# Designing a minibinder against a single-stranded DNA-binding protein

The target is a single-stranded DNA-binding protein from Novosphingobium, possibly just one domain of it. The site is a surface of beta strands and adjoining loops, faced by two helices of a 65-residue minibinder. Structures and outcomes alike come from computational prediction, and none is measured.

Target sequence: MNKVFLSGRITSDITRFGTDTKGGVSFSLVTSRPVIKDGQVVKGEDGYPETYDQFHTIKAFNGLAKSIANHKKKGDKLLVTGEIRYTKNEKDGRTFYNTDIVADEIEFL

Starting binder: GSIELSEKARNLLEFLKWMADQLASLWEEIKEGPDPDKIKFYKEIAESYEDVRKEFIEELKKMLQ

Structure prediction before any mutation:
Amino acid sequence: MNKVFLSGRITSDITRFGTDTKGGVSFSLVTSRPVIKDGQVVKGEDGYPETYDQFHTIKAFNGLAKSIANHKKKGDKLLVTGEIRYTKNEKDGRTFYNTDIVADEIEFL
Amino acid sequence: GSIELSEKARNLLEFLKWMADQLASLWEEIKEGPDPDKIKFYKEIAESYEDVRKEFIEELKKMLQ
Repeated sequence: MNKVFLSGRITSDITRFGTDTKGGVSFSLVTSRPVIKDGQVVKGEDGYPETYDQFHTIKAFNGLAKSIANHKKKGDKLLVTGEIRYTKNEKDGRTFYNTDIVADEIEFL
Repeated sequence: GSIELSEKARNLLEFLKWMADQLASLWEEIKEGPDPDKIKFYKEIAESYEDVRKEFIEELKKMLQ
């Protein structure tokens, strides 16, 4: 089983590729948790909680891609269900892996 | 390289490369163990690939004008 559940906020423009019915989208989603020290939430310079942020690249296709692109934008909250996929890349003799979350379901918030 | 792609063309190319890599990976996974969900995903990417490729070619035509 390869299943991922992410609840977060869209942090990039939603890049749309192809057509409305045969295409895809790609965007960044941030998941955050507060920084805790000695049982206390640490606050930043602005008075808001400091957070540990993790950024995830989300891709979706066809009808799901159209739905995301039509109803969501940067800053919006989104629940994503999908799977993790890796792409092996080689540059200048070095190998590295990129990670993408391929959505199979979303929930608008 | 020496050729400057537009930002749109670069993004399309990167997306096409990603889809091609996924199609290759999914094909190997299907060969090792057929799975209806993987076959469906393969078909979804394959269908999207054609339209994204056409979009990329149209962008290249604009750059060569």

Each step changes the best design so far, called the parent, and is compared with it. Changes are always in the binder. They come in groups, so any explanation that singles one out is an inference.

## Step 1: N11H and E29F

On helix 1, binder N11 rests against target F17, and binder E29 forms a salt bridge with target R85. With N11H and E29F, should we expect the binder to improve?

Result: No, expect a large decline. The variant has no reliable pose, so its contacts are unknown. Phenylalanine cannot form the salt bridge, which may contribute.

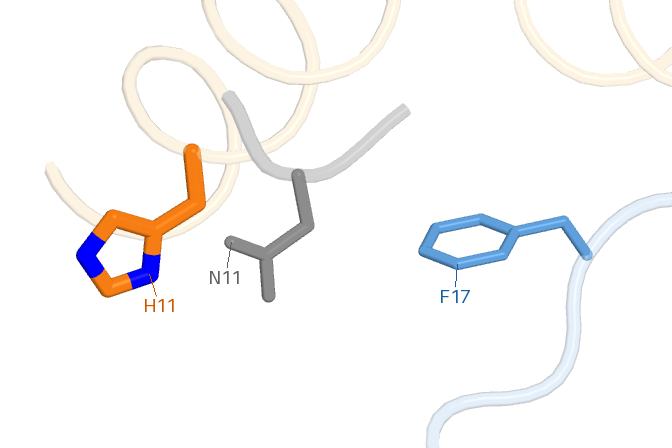
N11H near target F17, overlaid on the parent's pose, with the old side chain gray, the new one orange and target residues blue. These views use one predicted model apiece and draw its polar contacts as dashes; a bond that most other predictions lack is treated as absent in the text.

## Step 2: D21P and E44Q

Binder D21, in helix 1, lies against target T87, while E44, in helix 2, only grazes target N62. Is this variant predicted to improve on the parent?

Result: No, it is a setback. P21 hardly reaches target T87, and Q44 remains marginal. Proline lacks a backbone NH and probably disturbs the helix.

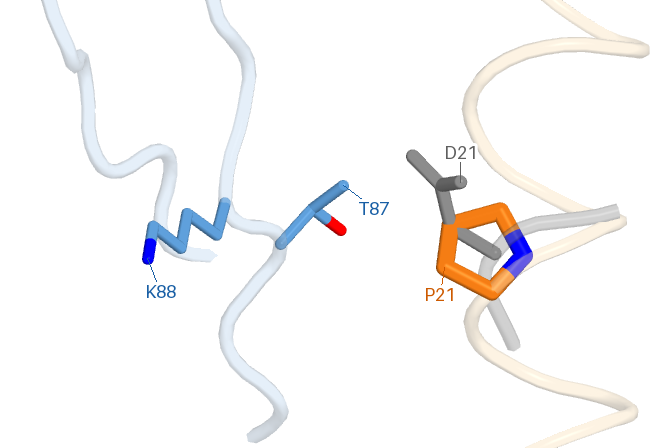
D21P with target T87 and K88.

## Step 3: N11Q and D21N

Binder N11 contacts target F17, and D21 contacts target T87. Are these changes estimated to strengthen, weaken or preserve binding?

Result: They strengthen it, by this estimate, and are carried forward. Both contacts survive, and N21 adds a hydrogen bond to the backbone of target K88. Asparagine's amide can donate such a bond where charged aspartate cannot, a plausible advantage.

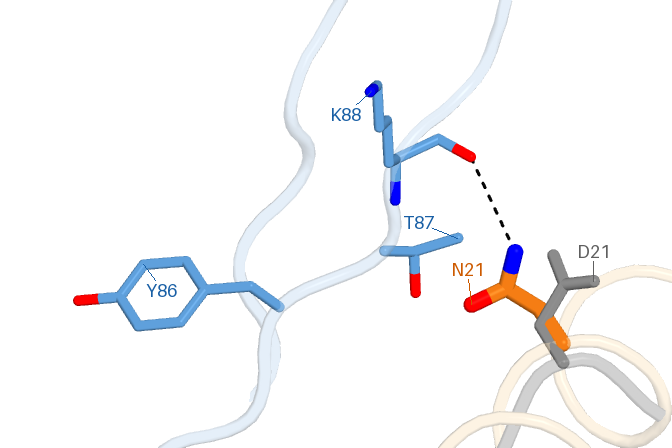
D21N with target Y86, T87 and K88.

## Step 4: S25Q and S48A

Binder S25, in helix 1, just brushes target R85. S48, in helix 2, sits against target G23 and F61 and hydrogen-bonds to target N62 and the G23 backbone. Do these changes strengthen predicted binding?

Result: Yes, and the variant becomes the parent. Q25 reaches the backbone of target Y86 with a hydrogen bond. A48 gives up serine's bonds but keeps its packing, while binder E44's backbone now bonds to target N62. Glutamine's reach and alanine's compact, helix-favoring character may both help.

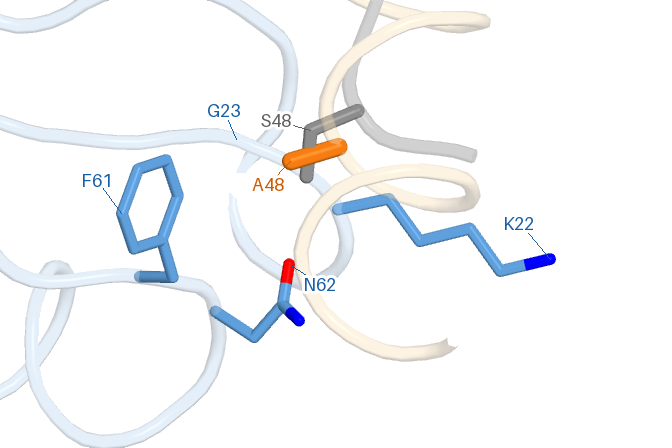
S48A with target K22, G23, F61 and N62.

## Step 5: E44D and D51G

Binder E44 touches target F61 and bonds through its backbone to target N62. D51, also in helix 2, contacts target T19 and K22 and hydrogen-bonds to T19. Would skipping this variant mean missing a better predicted binder?

Result: Yes, it is predicted to bind better and is kept. D44 retains only the backbone bond, and G51 scarcely meets the target loop. Elsewhere, binder K38 gains a salt bridge with target E83 and binder F41 packs there too, though binder E29 nears that same negative charge. A small shift in seating may help, since the local contacts do not explain the gain.

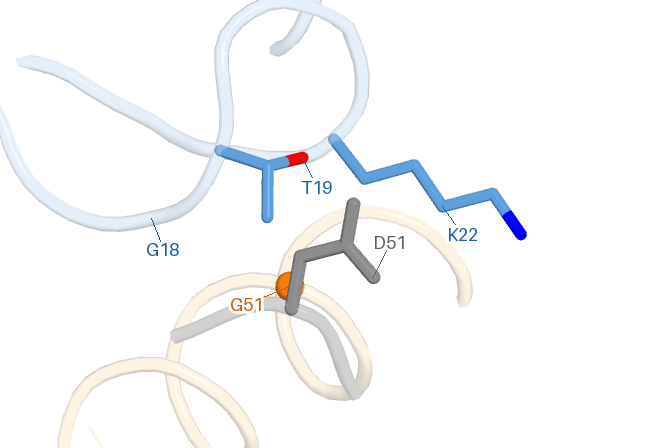
D51G with target G18, T19 and K22.

## Step 6: F15I and A48Y

Binder F15, in helix 1, nestles among target F17, G24, K59 and F61. A48 lies against target G23 and F61. If we introduce F15I and A48Y, should we expect improvement?

Result: No, expect a steep decline, with no trustworthy pose. Isoleucine may be unable to replace the broad ring, and tyrosine may crowd a space that suits alanine.

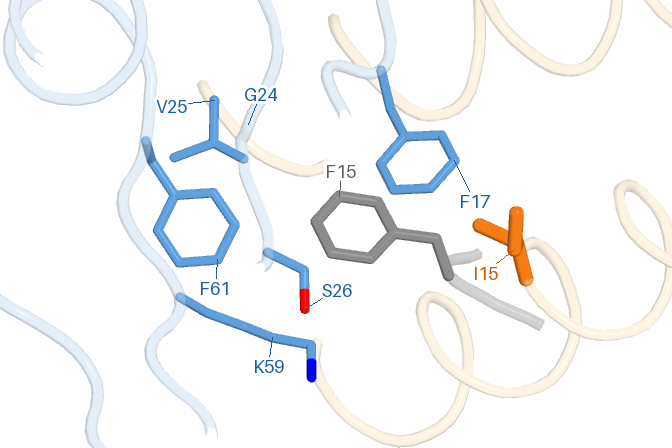
F15I overlaid on the parent's pose, with target F17, G24, K59, F61 and neighbors.

## Step 7: F15D and K38M

Binder F15 spans the patch from target F17 to F61. K38, in helix 2, pairs with target E83 but lies near the like charge of target R85. Is this variant predicted to outdo the parent?

Result: No, it falls far behind. D15 touches only target F17, and M38 has no stable contact. Placing a charge on an aromatic patch while losing a salt bridge probably outweighs any relief from repulsion.

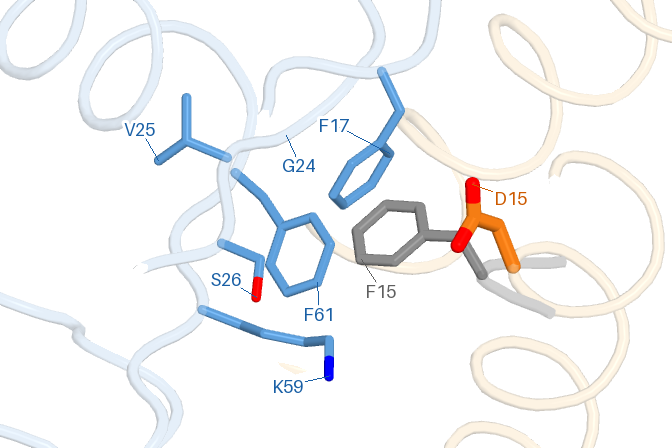
F15D with target F17, G24, K59, F61 and neighbors.

## Step 8: E29F and E47H

Binder E29 pairs with target R85, close to target E83. E47, in helix 2, contacts target K22 and hydrogen-bonds to target N62. What is the best estimate of the effect on binding?

Result: It weakens greatly, by this estimate, and no dependable pose emerges. E29F is shared with step 1, which casts suspicion on it without isolating it.

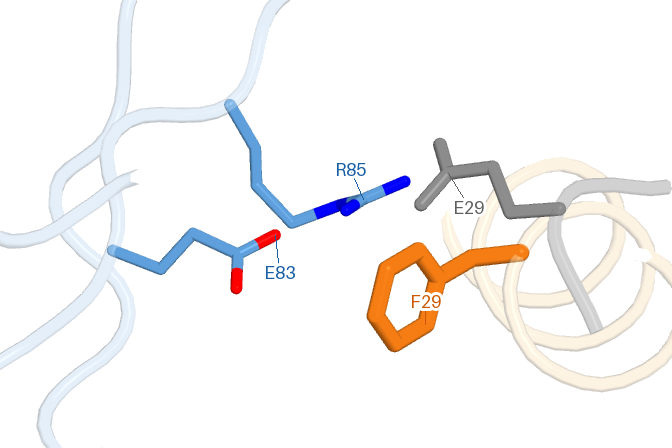
E29F overlaid on the parent's pose, with target E83 and R85.

## Step 9: W18Q, M19Y and Q22Y

On helix 1, binder W18 covers target K59, F61, D100 and V102, hydrogen-bonding to D100. M19 touches target F61, and Q22 bonds to target R85 and the Y86 backbone. Does this trio strengthen modelled binding?

Result: No, modelled binding gets much weaker. Q18 only bonds to target K59, and Y19 still touches target F61. Y22 takes over tryptophan's partners but loses glutamine's bonds, and binder F15 slips off target G24, K59 and F61. A ring supplied from another position apparently cannot restore the fit.

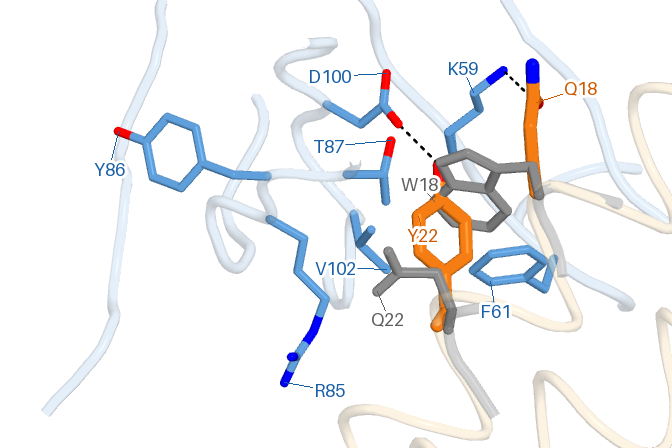
Q22Y and W18Q with target K59, F61, R85, D100 and neighbors.

## Step 10: K8R, F41M and E47D

Binder K8, early in helix 1, has no lasting contact. On helix 2, F41 rests on target E83, V102 and D104, and E47 meets target K22 and N62. Would passing over this variant cost us a better predicted binder?

Result: Yes, predicted binding improves, and all three changes carry forward. R8 lies against target F17 and hydrogen-bonds to the backbone of target R16. M41 keeps target E83 and V102, and D47 keeps target K22. Arginine's flat, bond-donating tip may usefully extend the interface.

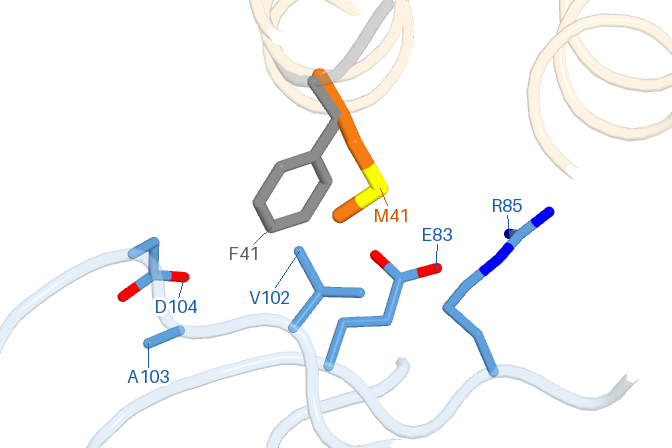
F41M with target E83, V102, D104 and neighbors.

## Step 11: W18I, E29Q and E55S

Binder W18 covers its patch and bonds to target T87 and D100. E29 pairs with target R85, and E55, in helix 2, bonds to the backbone of target G18. Should we expect these changes to help?

Result: No, expect a large drop. I18 touches only target K59, Q29 barely reaches target R85, and binder Q22 loses its hydrogen bonds. S55 keeps its bond, so the lost ring and salt bridge are likelier causes.

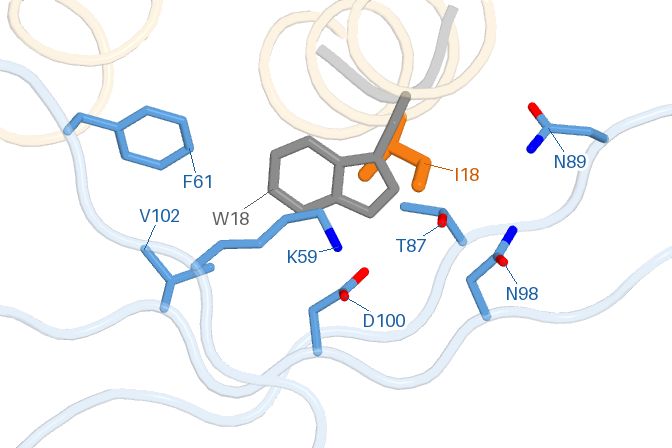
W18I with target K59, F61, T87, D100, V102 and neighbors.

## Step 12: V52A and E55L

Binder V52, in helix 2, contacts target F17 and G18, and E55 bonds to the target G18 backbone. Is this variant a predicted improvement?

Result: No, it ranks below the parent. A52 loses target F17, and L55 touches target G18 without bonding. Alanine seems too short, and leucine's side chain cannot hydrogen-bond.

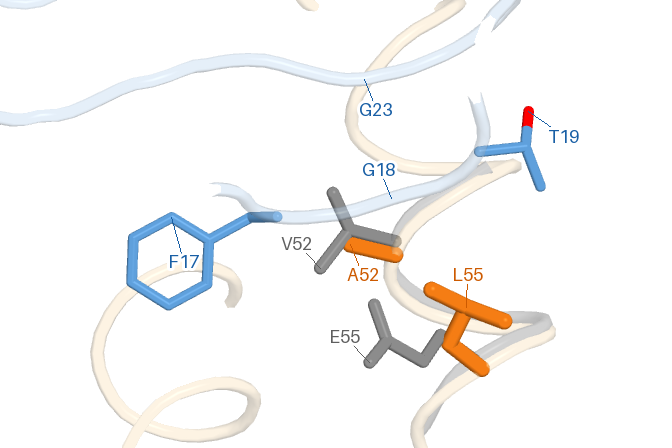
V52A and E55L with target F17, G18, T19 and G23.

## Step 13: R8D, F15L and V52W

Binder R8, F15 and V52 all touch target F17. R8 also bonds to the target R16 backbone, and F15 extends to target G24, K59 and F61. Is binding estimated to rise, fall or hold?

Result: It falls sharply, by this estimate. D8 has no stable partner, L15 and W52 touch only target F17, and binder Q11 and L12 lose it. The cluster around that ring seems to need well-matched shapes, beyond hydrophobicity alone.

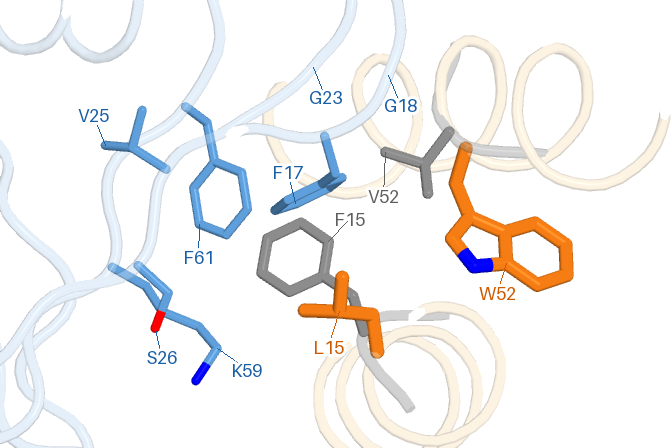
F15L and V52W with target F17, G18, K59, F61 and neighbors.

## Step 14: Q25K, L26F and E29N

Binder Q25 bonds to the target Y86 backbone, L26 leans on target R85, and E29 forms a salt bridge with that arginine. Do these changes strengthen computed binding?

Result: No, computed binding is far weaker. K25 keeps the backbone bond, but F26 and N29 make no steady contact. Binder Q22 loses its bond to target Y86, and binder K38 its salt bridge. Losing the grip on target R85 probably loosens this whole end.

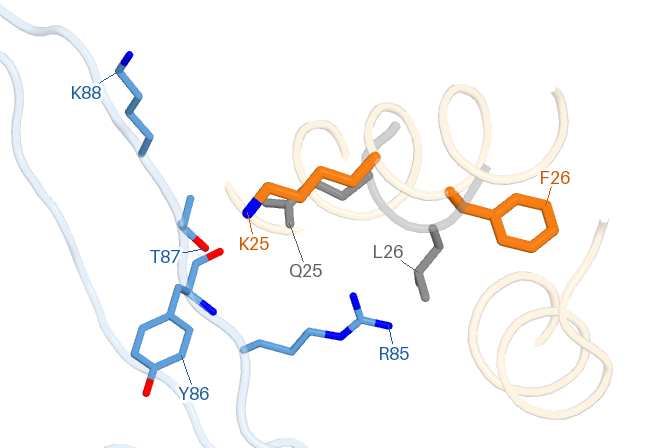
Q25K and L26F with target R85, Y86, T87 and K88.

## Step 15: D44W and D47S

Binder D44 bonds through its backbone to target N62, and D47 lies against target K22. Would leaving this variant out mean missing a better predicted binder?

Result: No, predicted binding declines. W44 keeps the bond and spreads over target F61, N62, L64, A103 and D104, while S47 only skims the target. The extra packing does not explain the decline, though removing an acid beside target K22 might.

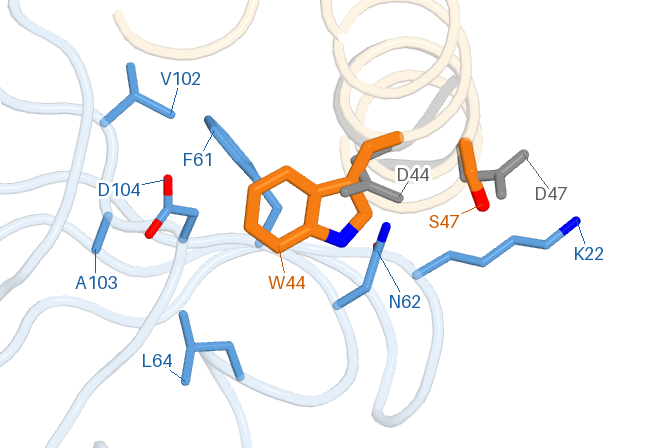
D44W and D47S with target K22, F61, N62, L64, D104 and neighbors.

## Step 16: W18H and E29V

Binder W18 packs across target K59, F61, D100 and V102, and E29 pairs with target R85. Should we expect a better binder from W18H and E29V?

Result: No, expect a much poorer one, with no confidently predicted placement. Histidine offers less surface than tryptophan and valine has no charge, so either could be responsible.

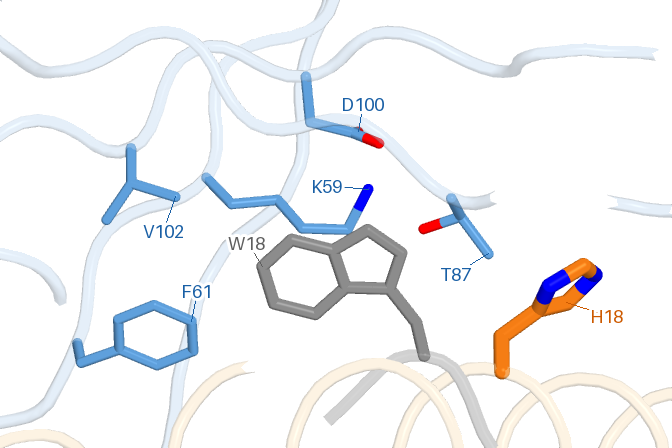
W18H overlaid on the parent's pose, with target K59, F61, T87, D100 and V102.

## Step 17: D47Q and A48D

Binder D47 touches target K22, and A48 fits against target G23 and F61. Is this variant predicted to surpass the parent?

Result: No, it is a large setback. Q47 still touches target K22. D48 trades its packing for a hydrogen bond to target N62, and binder D44 loses its own bond there. A charge probably suits this snug spot poorly.

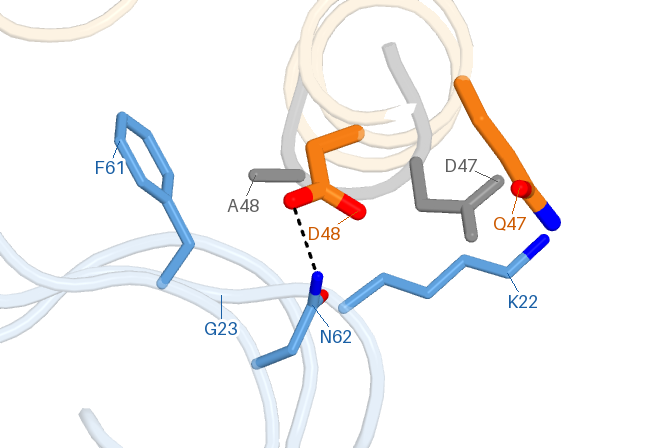
A48D and D47Q with target K22, G23, F61 and N62.

## Step 18: W18Y and L26D

Binder W18 covers its patch with bonds to target T87 and D100, and L26 rests on target R85. Are these changes estimated to strengthen, weaken or preserve binding?

Result: They weaken it greatly, by this estimate. Y18 touches only target K59 and D100, with neither hydrogen bond. D26 forms a salt bridge with target R85, but binder E29 loses its own. The bridge merely moves, and tyrosine appears unable to stand in for tryptophan.

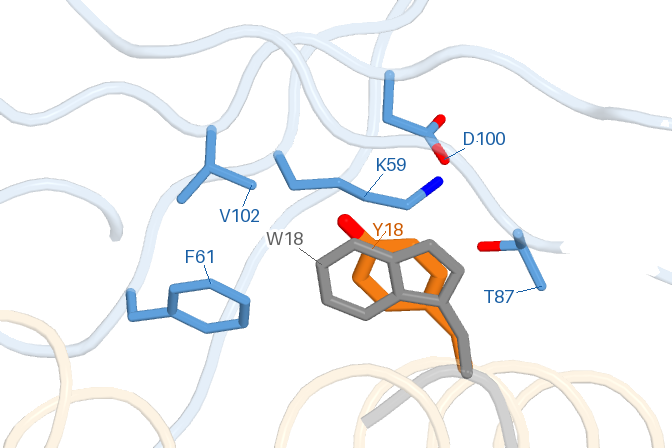
W18Y with target K59, F61, T87, D100 and V102.

## What the target wants from a binder

The best design is the one from step 10, carrying K8R, N11Q, D21N, S25Q, F41M, E44D, E47D, S48A and D51G. It is predicted to bind far better than the start, with a confidently modelled interface.

Final binder: GSIELSERARQLLEFLKWMANQLAQLWEEIKEGPDPDKIKMYKDIADAYEGVRKEFIEELKKMLQ

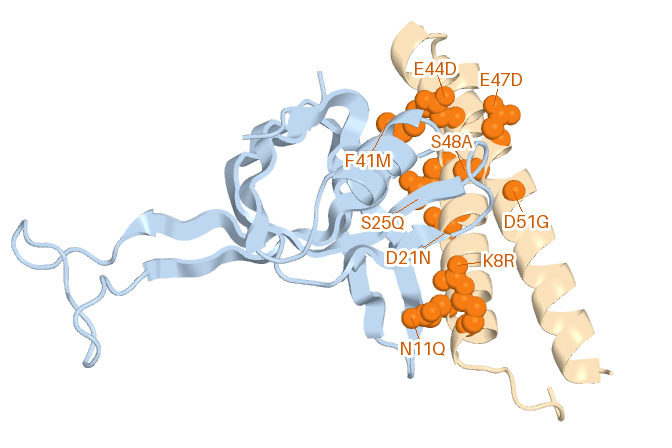
The final complex, with the target pale blue, the binder pale orange and side chains that differ from the start as orange spheres.

The predictions favor two aromatic anchors on binder helix 1: F15 between target F17 and F61, and W18 across target K59, F61, D100 and V102, with its hydrogen bonds. Every variant replacing either fares far worse, though always alongside other changes.

Around target R85 and its strand, they favor amides at binder positions 21, 22 and 25, leucine at 26 and glutamate at 29, with binder K38 pairing with target E83. Around target F17, they favor binder R8, Q11, L12 and a medium-sized V52. Along helix 2, they favor methionine at 41, short acids at 44 and 47, a small uncharged residue at 48, glycine at 51 and a hydrogen-bonding side chain at 55.

The predictions argue against proline at binder position 21, bulk or charge at 48, and giving up the acid at 29. They also caution against adding large rings simply to touch more of the target.